Interface changes in a minibinder for a Leptospira DUF4087 protein

The target, a Leptospira DUF4087 domain-containing protein or one domain of it: MERGKFEKRCGWLVNPTHSNIWLHDRDAEWIIAIQGGHQVSNDWEWPSFKSGQWIQTNPGGYGCACLRLRVIKETHKVLEIKTAKGISLKQCRKDPALN

The starting 94-residue minibinder: MSEEEREERERKKEILKKLRKERLEELKKEGIDNPELIEAVEKEDAKKMVEVTEKMPPIAALAAEIAAQFALVQGDPVAARMATRLYLRANEAQ

A model of the two together, with the target as the first chain:
Amino acid sequence: MERGKFEKRCGWLVNPTHSNIWLHDRDAEWIIAIQGGHQVSNDWEWPSFKSGQWIQTNPGGYGCACLRLRVIKETHKVLEIKTAKGISLKQCRKDPALN
Amino acid sequence: MSEEEREERERKKEILKKLRKERLEELKKEGIDNPELIEAVEKEDAKKMVEVTEKMPPIAALAAEIAAQFALVQGDPVAARMATRLYLRANEAQ
């Protein structure tokens, strides 16, 4: 298992069901959690989304966020999340690389 | 193949088997009877799930979510990305 450096990645934070979470950025789907499978190794804090920054889809949802995270580039697994910050949905909606 | 690789492959098989069962039950519960989608899920074929989902406007969000889960477990980044885009598109259109 090869360690990476912490890097900033921004995009759609997607959480459709309880234990399934990934970050959809310009490069890839960075796997934070998959039910029965991969989980980040550290305790991390969910972004504090402002009103209207989280779209509820029941039971989960999605929002636009920037994370500082450490990854395995070859498998797109997220090993650690240092910070996670919600940002306006417009930031992700206007980015053609994300849609 | 190393013992670690064999164990990981077996773990993935068990995850996918459980996911297939749960998602087929969910499709039945939601009244979704599209035969191409059902067959793709039965075969754990994420690429086919994406192809079918592109043609299913009213229920595309659930189909895209299922395709993304299979693709992510299977380590298929192209299918995972396509499925995620379909998921976002379906939810943003509402």
């Amino acid at each position: 298992m090869e360690r990476g450096k912490f890097e900033k990645r921004c995009g759609w934070l997607v959480n459709p069901t309880h234990s399934n979470i990934w970050l959809h950025d310009r490069d890839a789907e960075w796997i934070i959690a998959i039910q029965g499978g991969h989980q980040v190794s550290n305790d991390w804090e969910w972004p504090s989304f402002k009103s209207g920054q989280w779209i509820q889809t029941n039971p989960g949802g999605y929002g636009c966020a920037c994370l500082r995270l450490r990854v395995i580039k070859e498998t797109h697994k997220v090993l650690e999340i240092k910070t996670a910050k919600g940002i306006s949905l417009k930031q992700c909606r206007k980015d053609p690389a994300l849609n | 193949m190393s013992e670690e690789e064999r164990e990981e492959r077996e773990r993935k098989k068990e995850i996918l088997k459980k996911l297939r069962k749960e998602r087929l039950e969910e499709l039945k519960k939601e009244g979704i009877d599209n035969p191409e989608l059902i067959e793709a899920v039965e075969k754990e074929d994420a690429k086919k799930m994406v192809e079918v989902t592109e043609k299913m406007p009213p229920i595309a969000a659930l189909a895209a979510e299922i395709a993304a889960q299979f693709a992510l477990v299977q380590g298929d980044p192209v299918a995972a990305r396509m499925a995620t885009r379909l998921y976002l598109r379906a939810n943003e259109a509402q």

The target site centers on strands bearing Trp12, Val14, Trp22, His24, Glu29 and Tyr62, bordered by loops and a short helical stretch. The binder meets it mainly with helices 4 and 5. All structures and effects here come from comparing computed models, not from measurement. Each round starts from the baseline, the best design so far, and is judged against it.

Round 1 changes binder Arg23 to Lys in helix 1, where the arginine grazes target Thr17. The design ranks higher and becomes the baseline. Lysine is just as peripheral, but binder Gln69 gains hydrogen bonds to target Thr17 and Asn20, and binder Val73 takes over from Leu72 against target Ile34. The benefit is probably indirect.

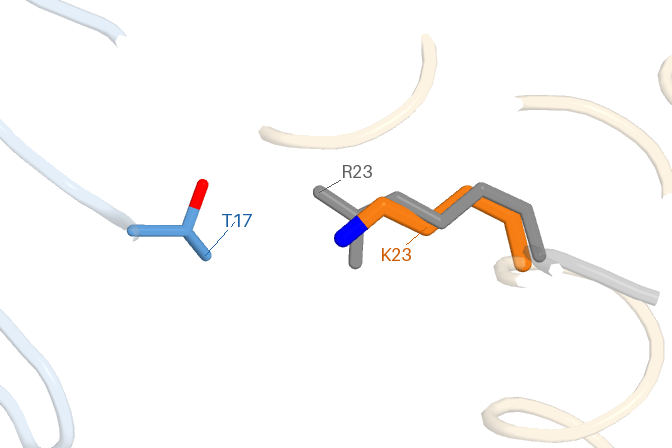
Binder Arg23 to Lys near target Thr17, with the old side chain gray, the new one orange and the target blue. Only one of the repeated predictions is pictured each time, with dashes for its possible hydrogen bonds; a bond that most other predictions lack is treated as absent in the text.

Round 2 changes binder Ala68 to Leu in helix 4, where the alanine rests on target Trp22. Computed binding goes down sharply. Leucine still meets that ring, but packing against target Asn20 and Glu29 is lost nearby, suggesting that the extra bulk props the surfaces apart.

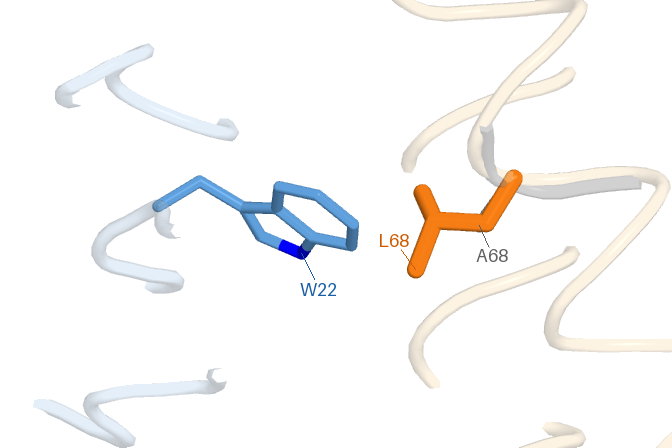
Binder Ala68 to Leu beside target Trp22.

Round 3 pairs Thr84 to Ser with Tyr87 to Phe in binder helix 5. The threonine hydrogen-bonds to target Trp22 and Glu29 and lies against His24; the tyrosine covers target Val14 and Pro16 and hydrogen-bonds to Thr57. The pair ranks far lower. The binder shifts, with serine bonding to target His24 instead and phenylalanine also reaching target Asn15 and Gly61. This round alone cannot separate the replacements.

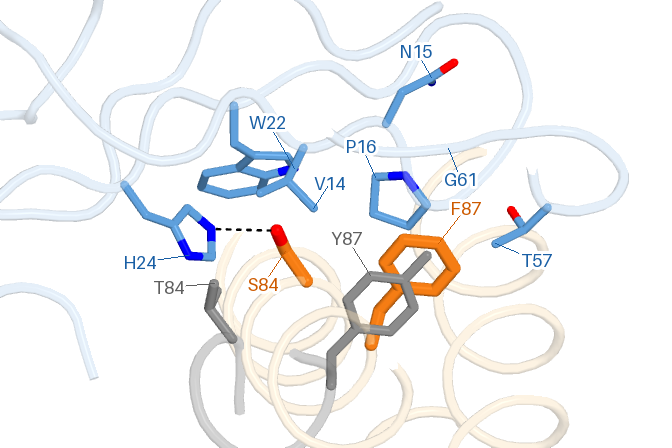
Binder Thr84 to Ser and Tyr87 to Phe among target Val14, Pro16, Trp22, His24 and Thr57.

Round 4 makes binder Thr84 to Ser alone, at the same contact with target Trp22, His24 and Glu29. The modelled interaction gets much weaker. Serine again bonds to target His24, and the binder shifts. Losing a methyl group is thus enough, perhaps because it fills space and aims the hydroxyl at its original partners.

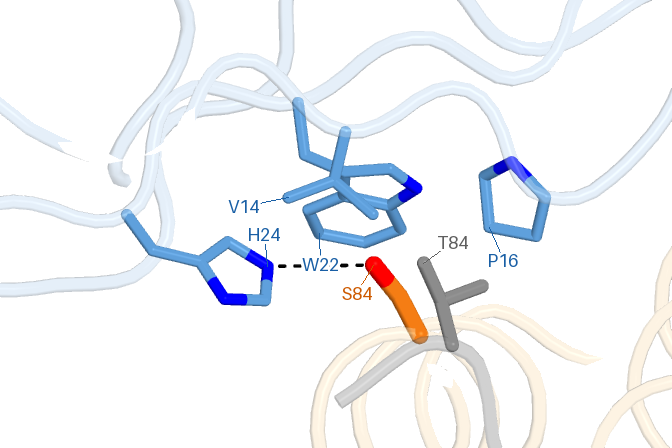
Binder Thr84 to Ser near target Trp22 and His24, with the old binder laid onto the new pose.

Round 5 combines Ala80 to Tyr and Tyr87 to Asn in binder helix 5. The alanine touches target Glu29, and the tyrosine target Val14, Pro16 and Thr57. By the model, this design is far less likely to bind. It cannot be placed reliably, so crowding at binder position 80 and lost ring packing at 87 are only possibilities.

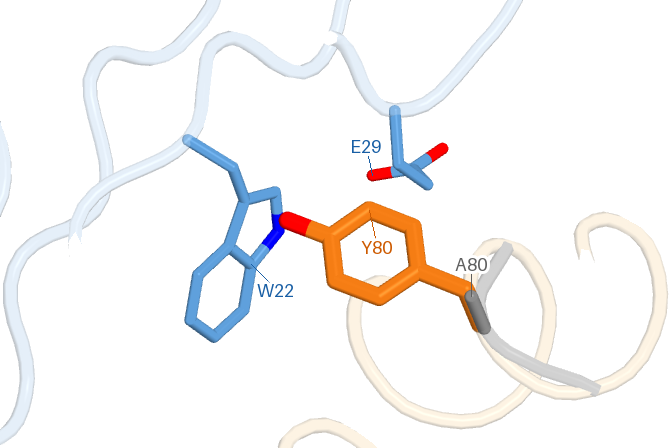
Binder Ala80 to Tyr near target Trp22 and Glu29, with the variant laid onto the earlier pose.

Round 6 changes binder Lys43 to Asn in helix 2 and Arg85 to Phe in helix 5. The lysine has no lasting target contact, while the arginine hydrogen-bonds to the backbone of target Ala97. Computed binding goes up, and both replacements are kept. Asparagine stays off the interface, and phenylalanine settles against target His24, Leu98 and Asn99. That packing is the likelier cause, though it is not tested alone.

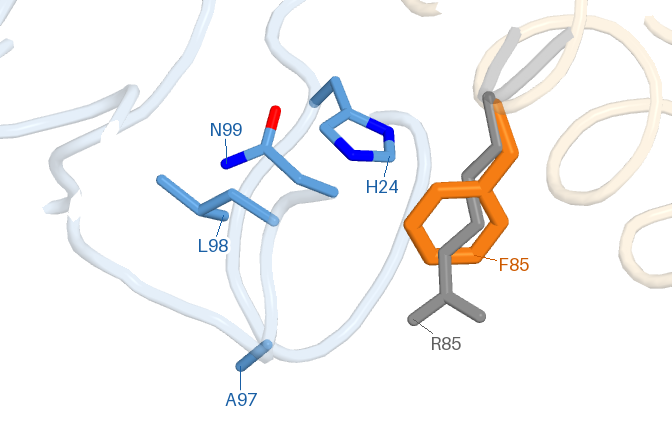
Binder Arg85 to Phe among target His24, Ala97, Leu98 and Asn99.

Round 7 changes binder Phe85 to Asn, at that new contact, and Tyr87 to Phe, over target Val14, Pro16 and Thr57. The pair is predicted to improve binding and joins the baseline. Asparagine only brushes its neighbors, while phenylalanine trades the hydrogen bond to target Thr57 for packing. Binder Arg81 regains contact with target His24 but loses its bond to target Arg26. A plain ring may suit the largely nonpolar patch, though either replacement could be responsible.

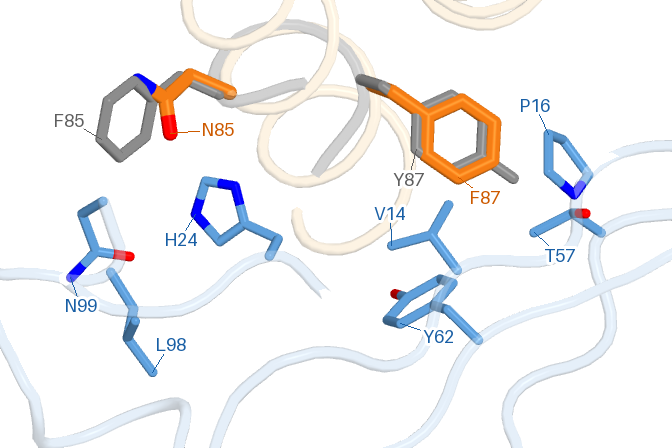
Binder Phe85 to Asn and Tyr87 to Phe among target Val14, Pro16, His24, Thr57, Leu98 and Asn99.

Round 8 changes binder Leu72 to Lys in helix 4 and Leu88 to Tyr in helix 5. The former lies against target Trp22, Ile31 and Ile34, the latter against target Trp12, His24 and Tyr62. The design ranks far lower, and no dependable binding arrangement emerges. A charge among nonpolar groups, an oversized ring, or both could explain it.

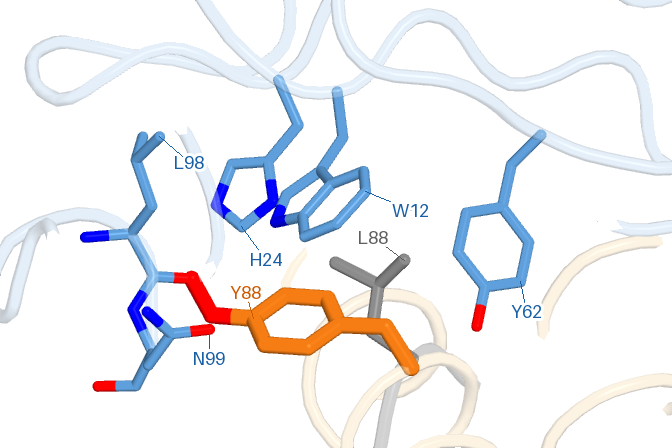
Binder Leu88 to Tyr near target Trp12, His24 and Tyr62.

Round 9 pairs binder Glu22 to Asp in helix 1 with Phe87 to Met. The glutamate skims target Gln35, and the phenylalanine covers target Val14, Pro16 and Thr57. Computed binding goes down. Aspartate makes no persistent contact, and methionine exchanges target Thr57 for Trp22. A flexible chain may cover this patch less well than a ring, although the aspartate could contribute.

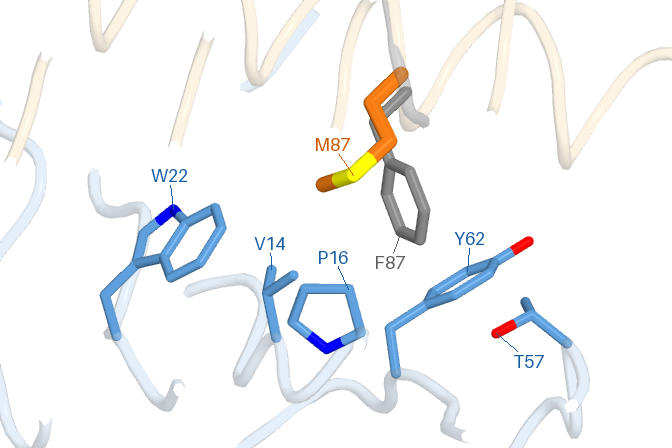
Binder Phe87 to Met among target Val14, Pro16, Trp22 and Thr57.

Round 10 changes binder Phe87 to Leu, on the same patch, and Leu88 to Val, against target Trp12, His24 and Tyr62. The modelled interaction gets weaker. The new leucine merely grazes target Val14 and Trp22, and valine retains only target Trp12. Both smaller side chains appear to leave space unfilled.

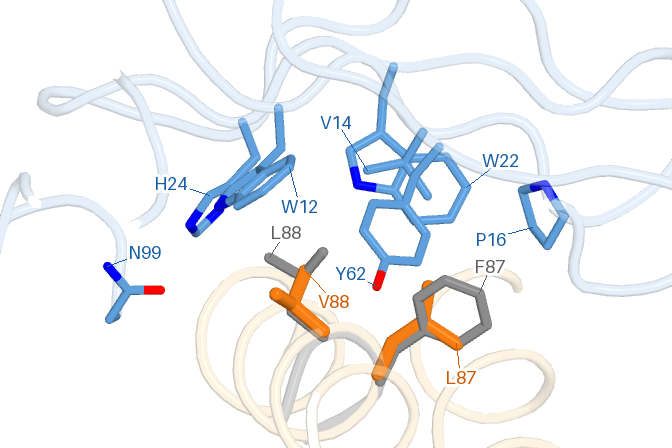
Binder Phe87 to Leu and Leu88 to Val among target Trp12, Val14, Trp22, His24 and Tyr62.

Round 11 combines binder Gln69 to Glu in helix 4 with Asn85 to Lys. The glutamine hydrogen-bonds to target Thr17 and Asn20, and the asparagine lightly touches target His24, Leu98 and Asn99. The design ranks lower. Glutamate keeps the bonds and lysine leans on target His24 and Asn99, but binder Pro77, Thr84 and Leu88 each lose some packing. That loosening, or either new charge, may be the cost.

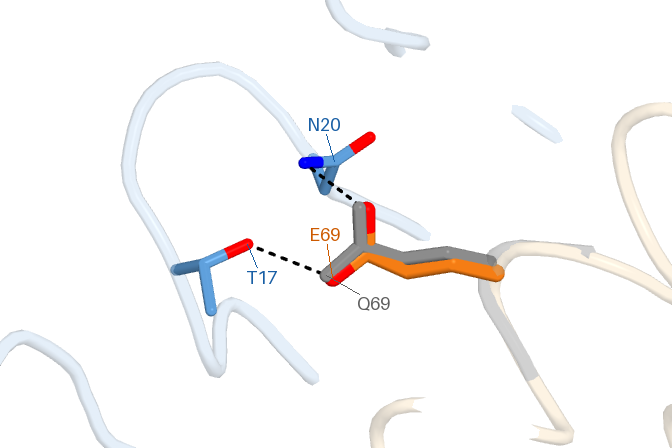
Binder Gln69 to Glu beside target Thr17 and Asn20.

Round 12 repeats binder Gln69 to Glu, now with Asn85 to Arg, starting from the same contacts. The pair is predicted to impair binding. Glutamate again keeps its bonds, and arginine bonds to the backbone of target Asn99, so the contacts offer no clear explanation. The shared glutamate is suspect, but both rounds also put a positive charge at binder position 85.

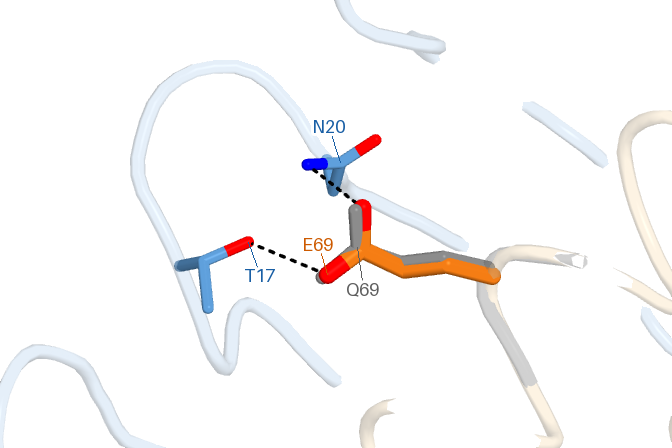
Binder Gln69 to Glu with target Thr17 and Asn20.

Round 13 changes binder Thr84 to His, where the threonine bonds to target Trp22 and Glu29 and touches His24. Computed binding goes down steeply. Histidine keeps the bond to target Glu29 but not to Trp22, and binder Leu88 parts from target His24. Taken with serine, this suggests a close fit to threonine's size and bonding geometry.

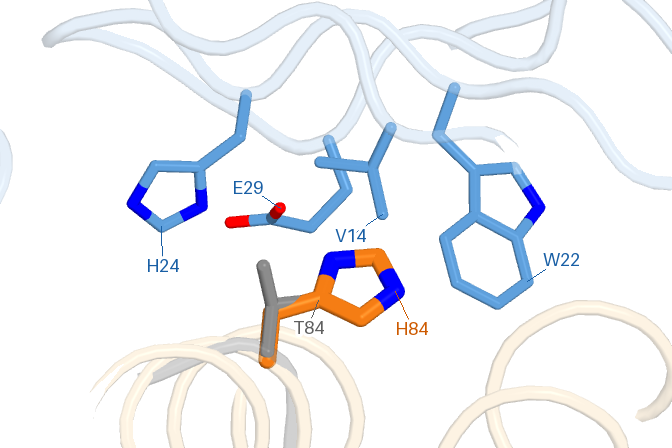
Binder Thr84 to His among target Val14, Trp22, His24 and Glu29.

Round 14 pairs binder Ala68 to Tyr, against target Trp22, with Asn85 to His, loosely beside target His24, Leu98 and Asn99. The model makes this design far less likely to bind. Tyrosine extends to target Glu29 and Ile34, and histidine meets target His24 and Asn99, yet binder Gln69 loses its hydrogen bonds. As in round 2, bulk at binder position 68 probably disturbs its neighbors.

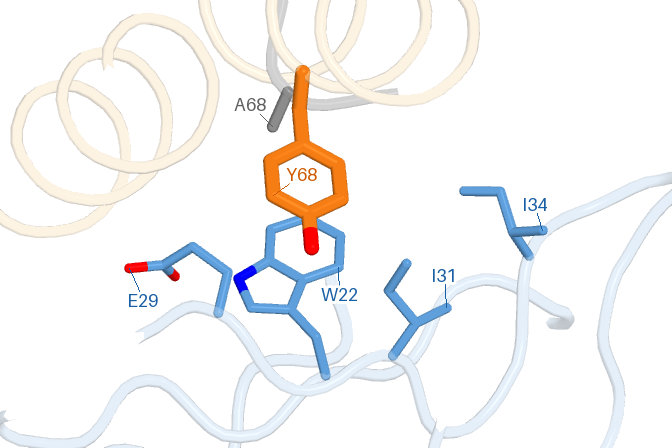
Binder Ala68 to Tyr among target Trp22, Glu29, Ile31 and Ile34.

Round 15 changes only binder Phe87 to Ile, where the ring covers target Val14, Pro16 and Thr57. The design ranks far lower. Isoleucine leaves that patch and touches target Trp22 instead. Its short, branched shape apparently cannot span the same surface.

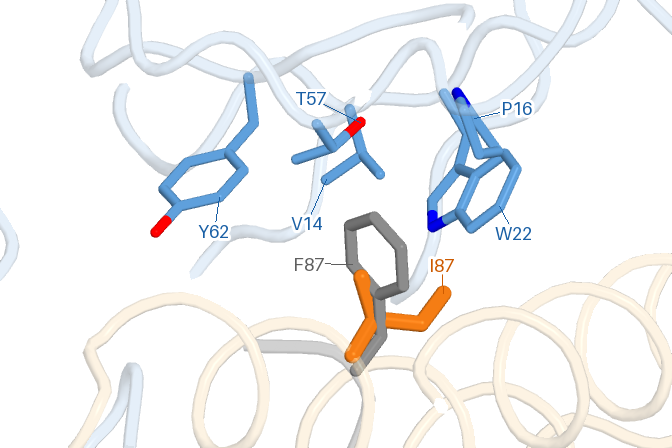
Binder Phe87 to Ile among target Val14, Pro16, Trp22 and Thr57.

Round 16 combines binder Ile15 to Val in helix 1 with Leu72 to Glu. The isoleucine touches target Gly36, and the leucine target Trp22, Ile31 and Ile34. The modelled interaction gets much weaker. Valine preserves its contact, but glutamate loses target Trp22, and binder Gln69 loses its bond to target Thr17. Charge on a nonpolar patch is the likelier culprit, consistent with round 8.

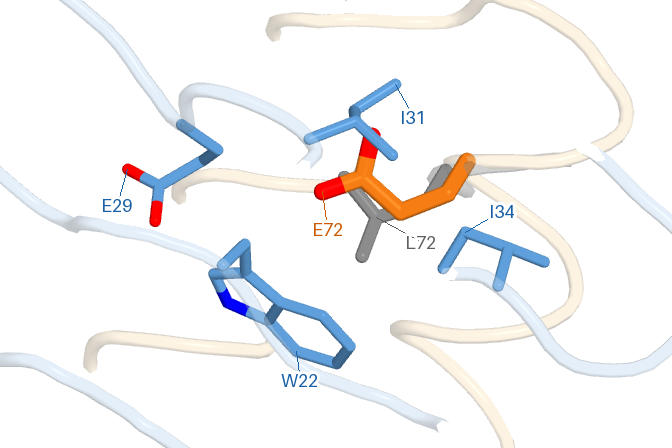
Binder Leu72 to Glu among target Trp22, Glu29, Ile31 and Ile34.

Round 17 changes binder Asn91 to His in helix 5, where the asparagine lies against target Thr57 and Tyr62. Computed binding is about the same, and the baseline stands. Histidine touches the same residues, suggesting room for either side chain.

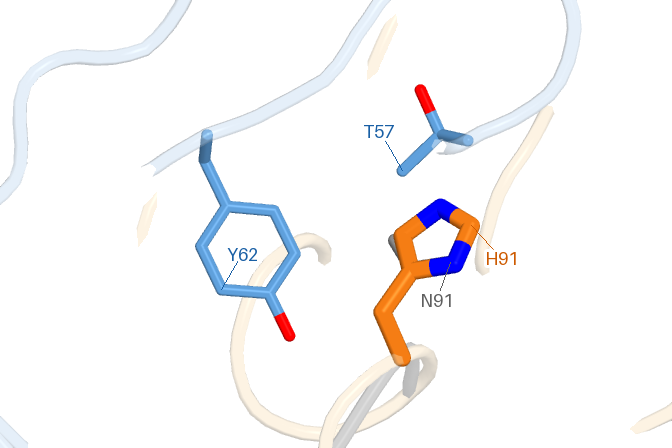
Binder Asn91 to His beside target Thr57 and Tyr62.

The best design comes from round 7 and ranks far higher than the start, with a confidently predicted interface. It carries Arg23 to Lys, Lys43 to Asn, Arg85 to Asn and Tyr87 to Phe.

Its sequence: MSEEEREERERKKEILKKLRKEKLEELKKEGIDNPELIEAVENEDAKKMVEVTEKMPPIAALAAEIAAQFALVQGDPVAARMATNLFLRANEAQ

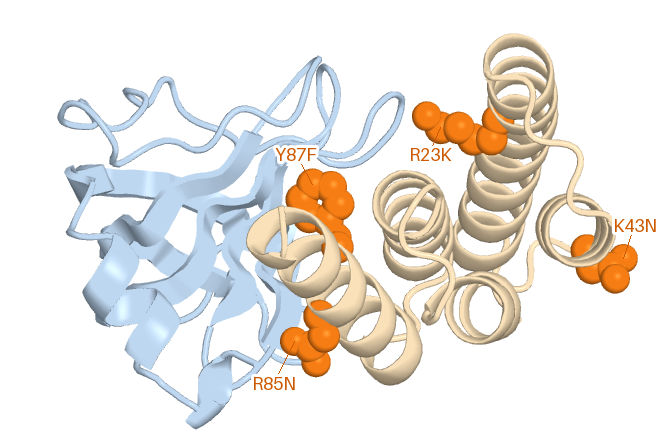
The final complex, with the target pale blue, the binder pale orange and side chains that differ from the start as orange spheres.

The predictions favor a closely fitted binder core: threonine at 84 bonding to target Trp22 and Glu29, a small alanine at 68, and an aromatic ring at 87 over target Val14 and Pro16. On evidence from paired replacements only, they also favor leucines at binder positions 72 and 88 and neutral amides at 69 and 85. Binder Arg81 and Glu92 form modelled salt bridges with target Glu29 and Arg93, respectively, but are never varied. The predictions argue against bulk at binder position 68, serine or histidine at 84, nonaromatic side chains at 87 and, less certainly, charge at 69 or 72.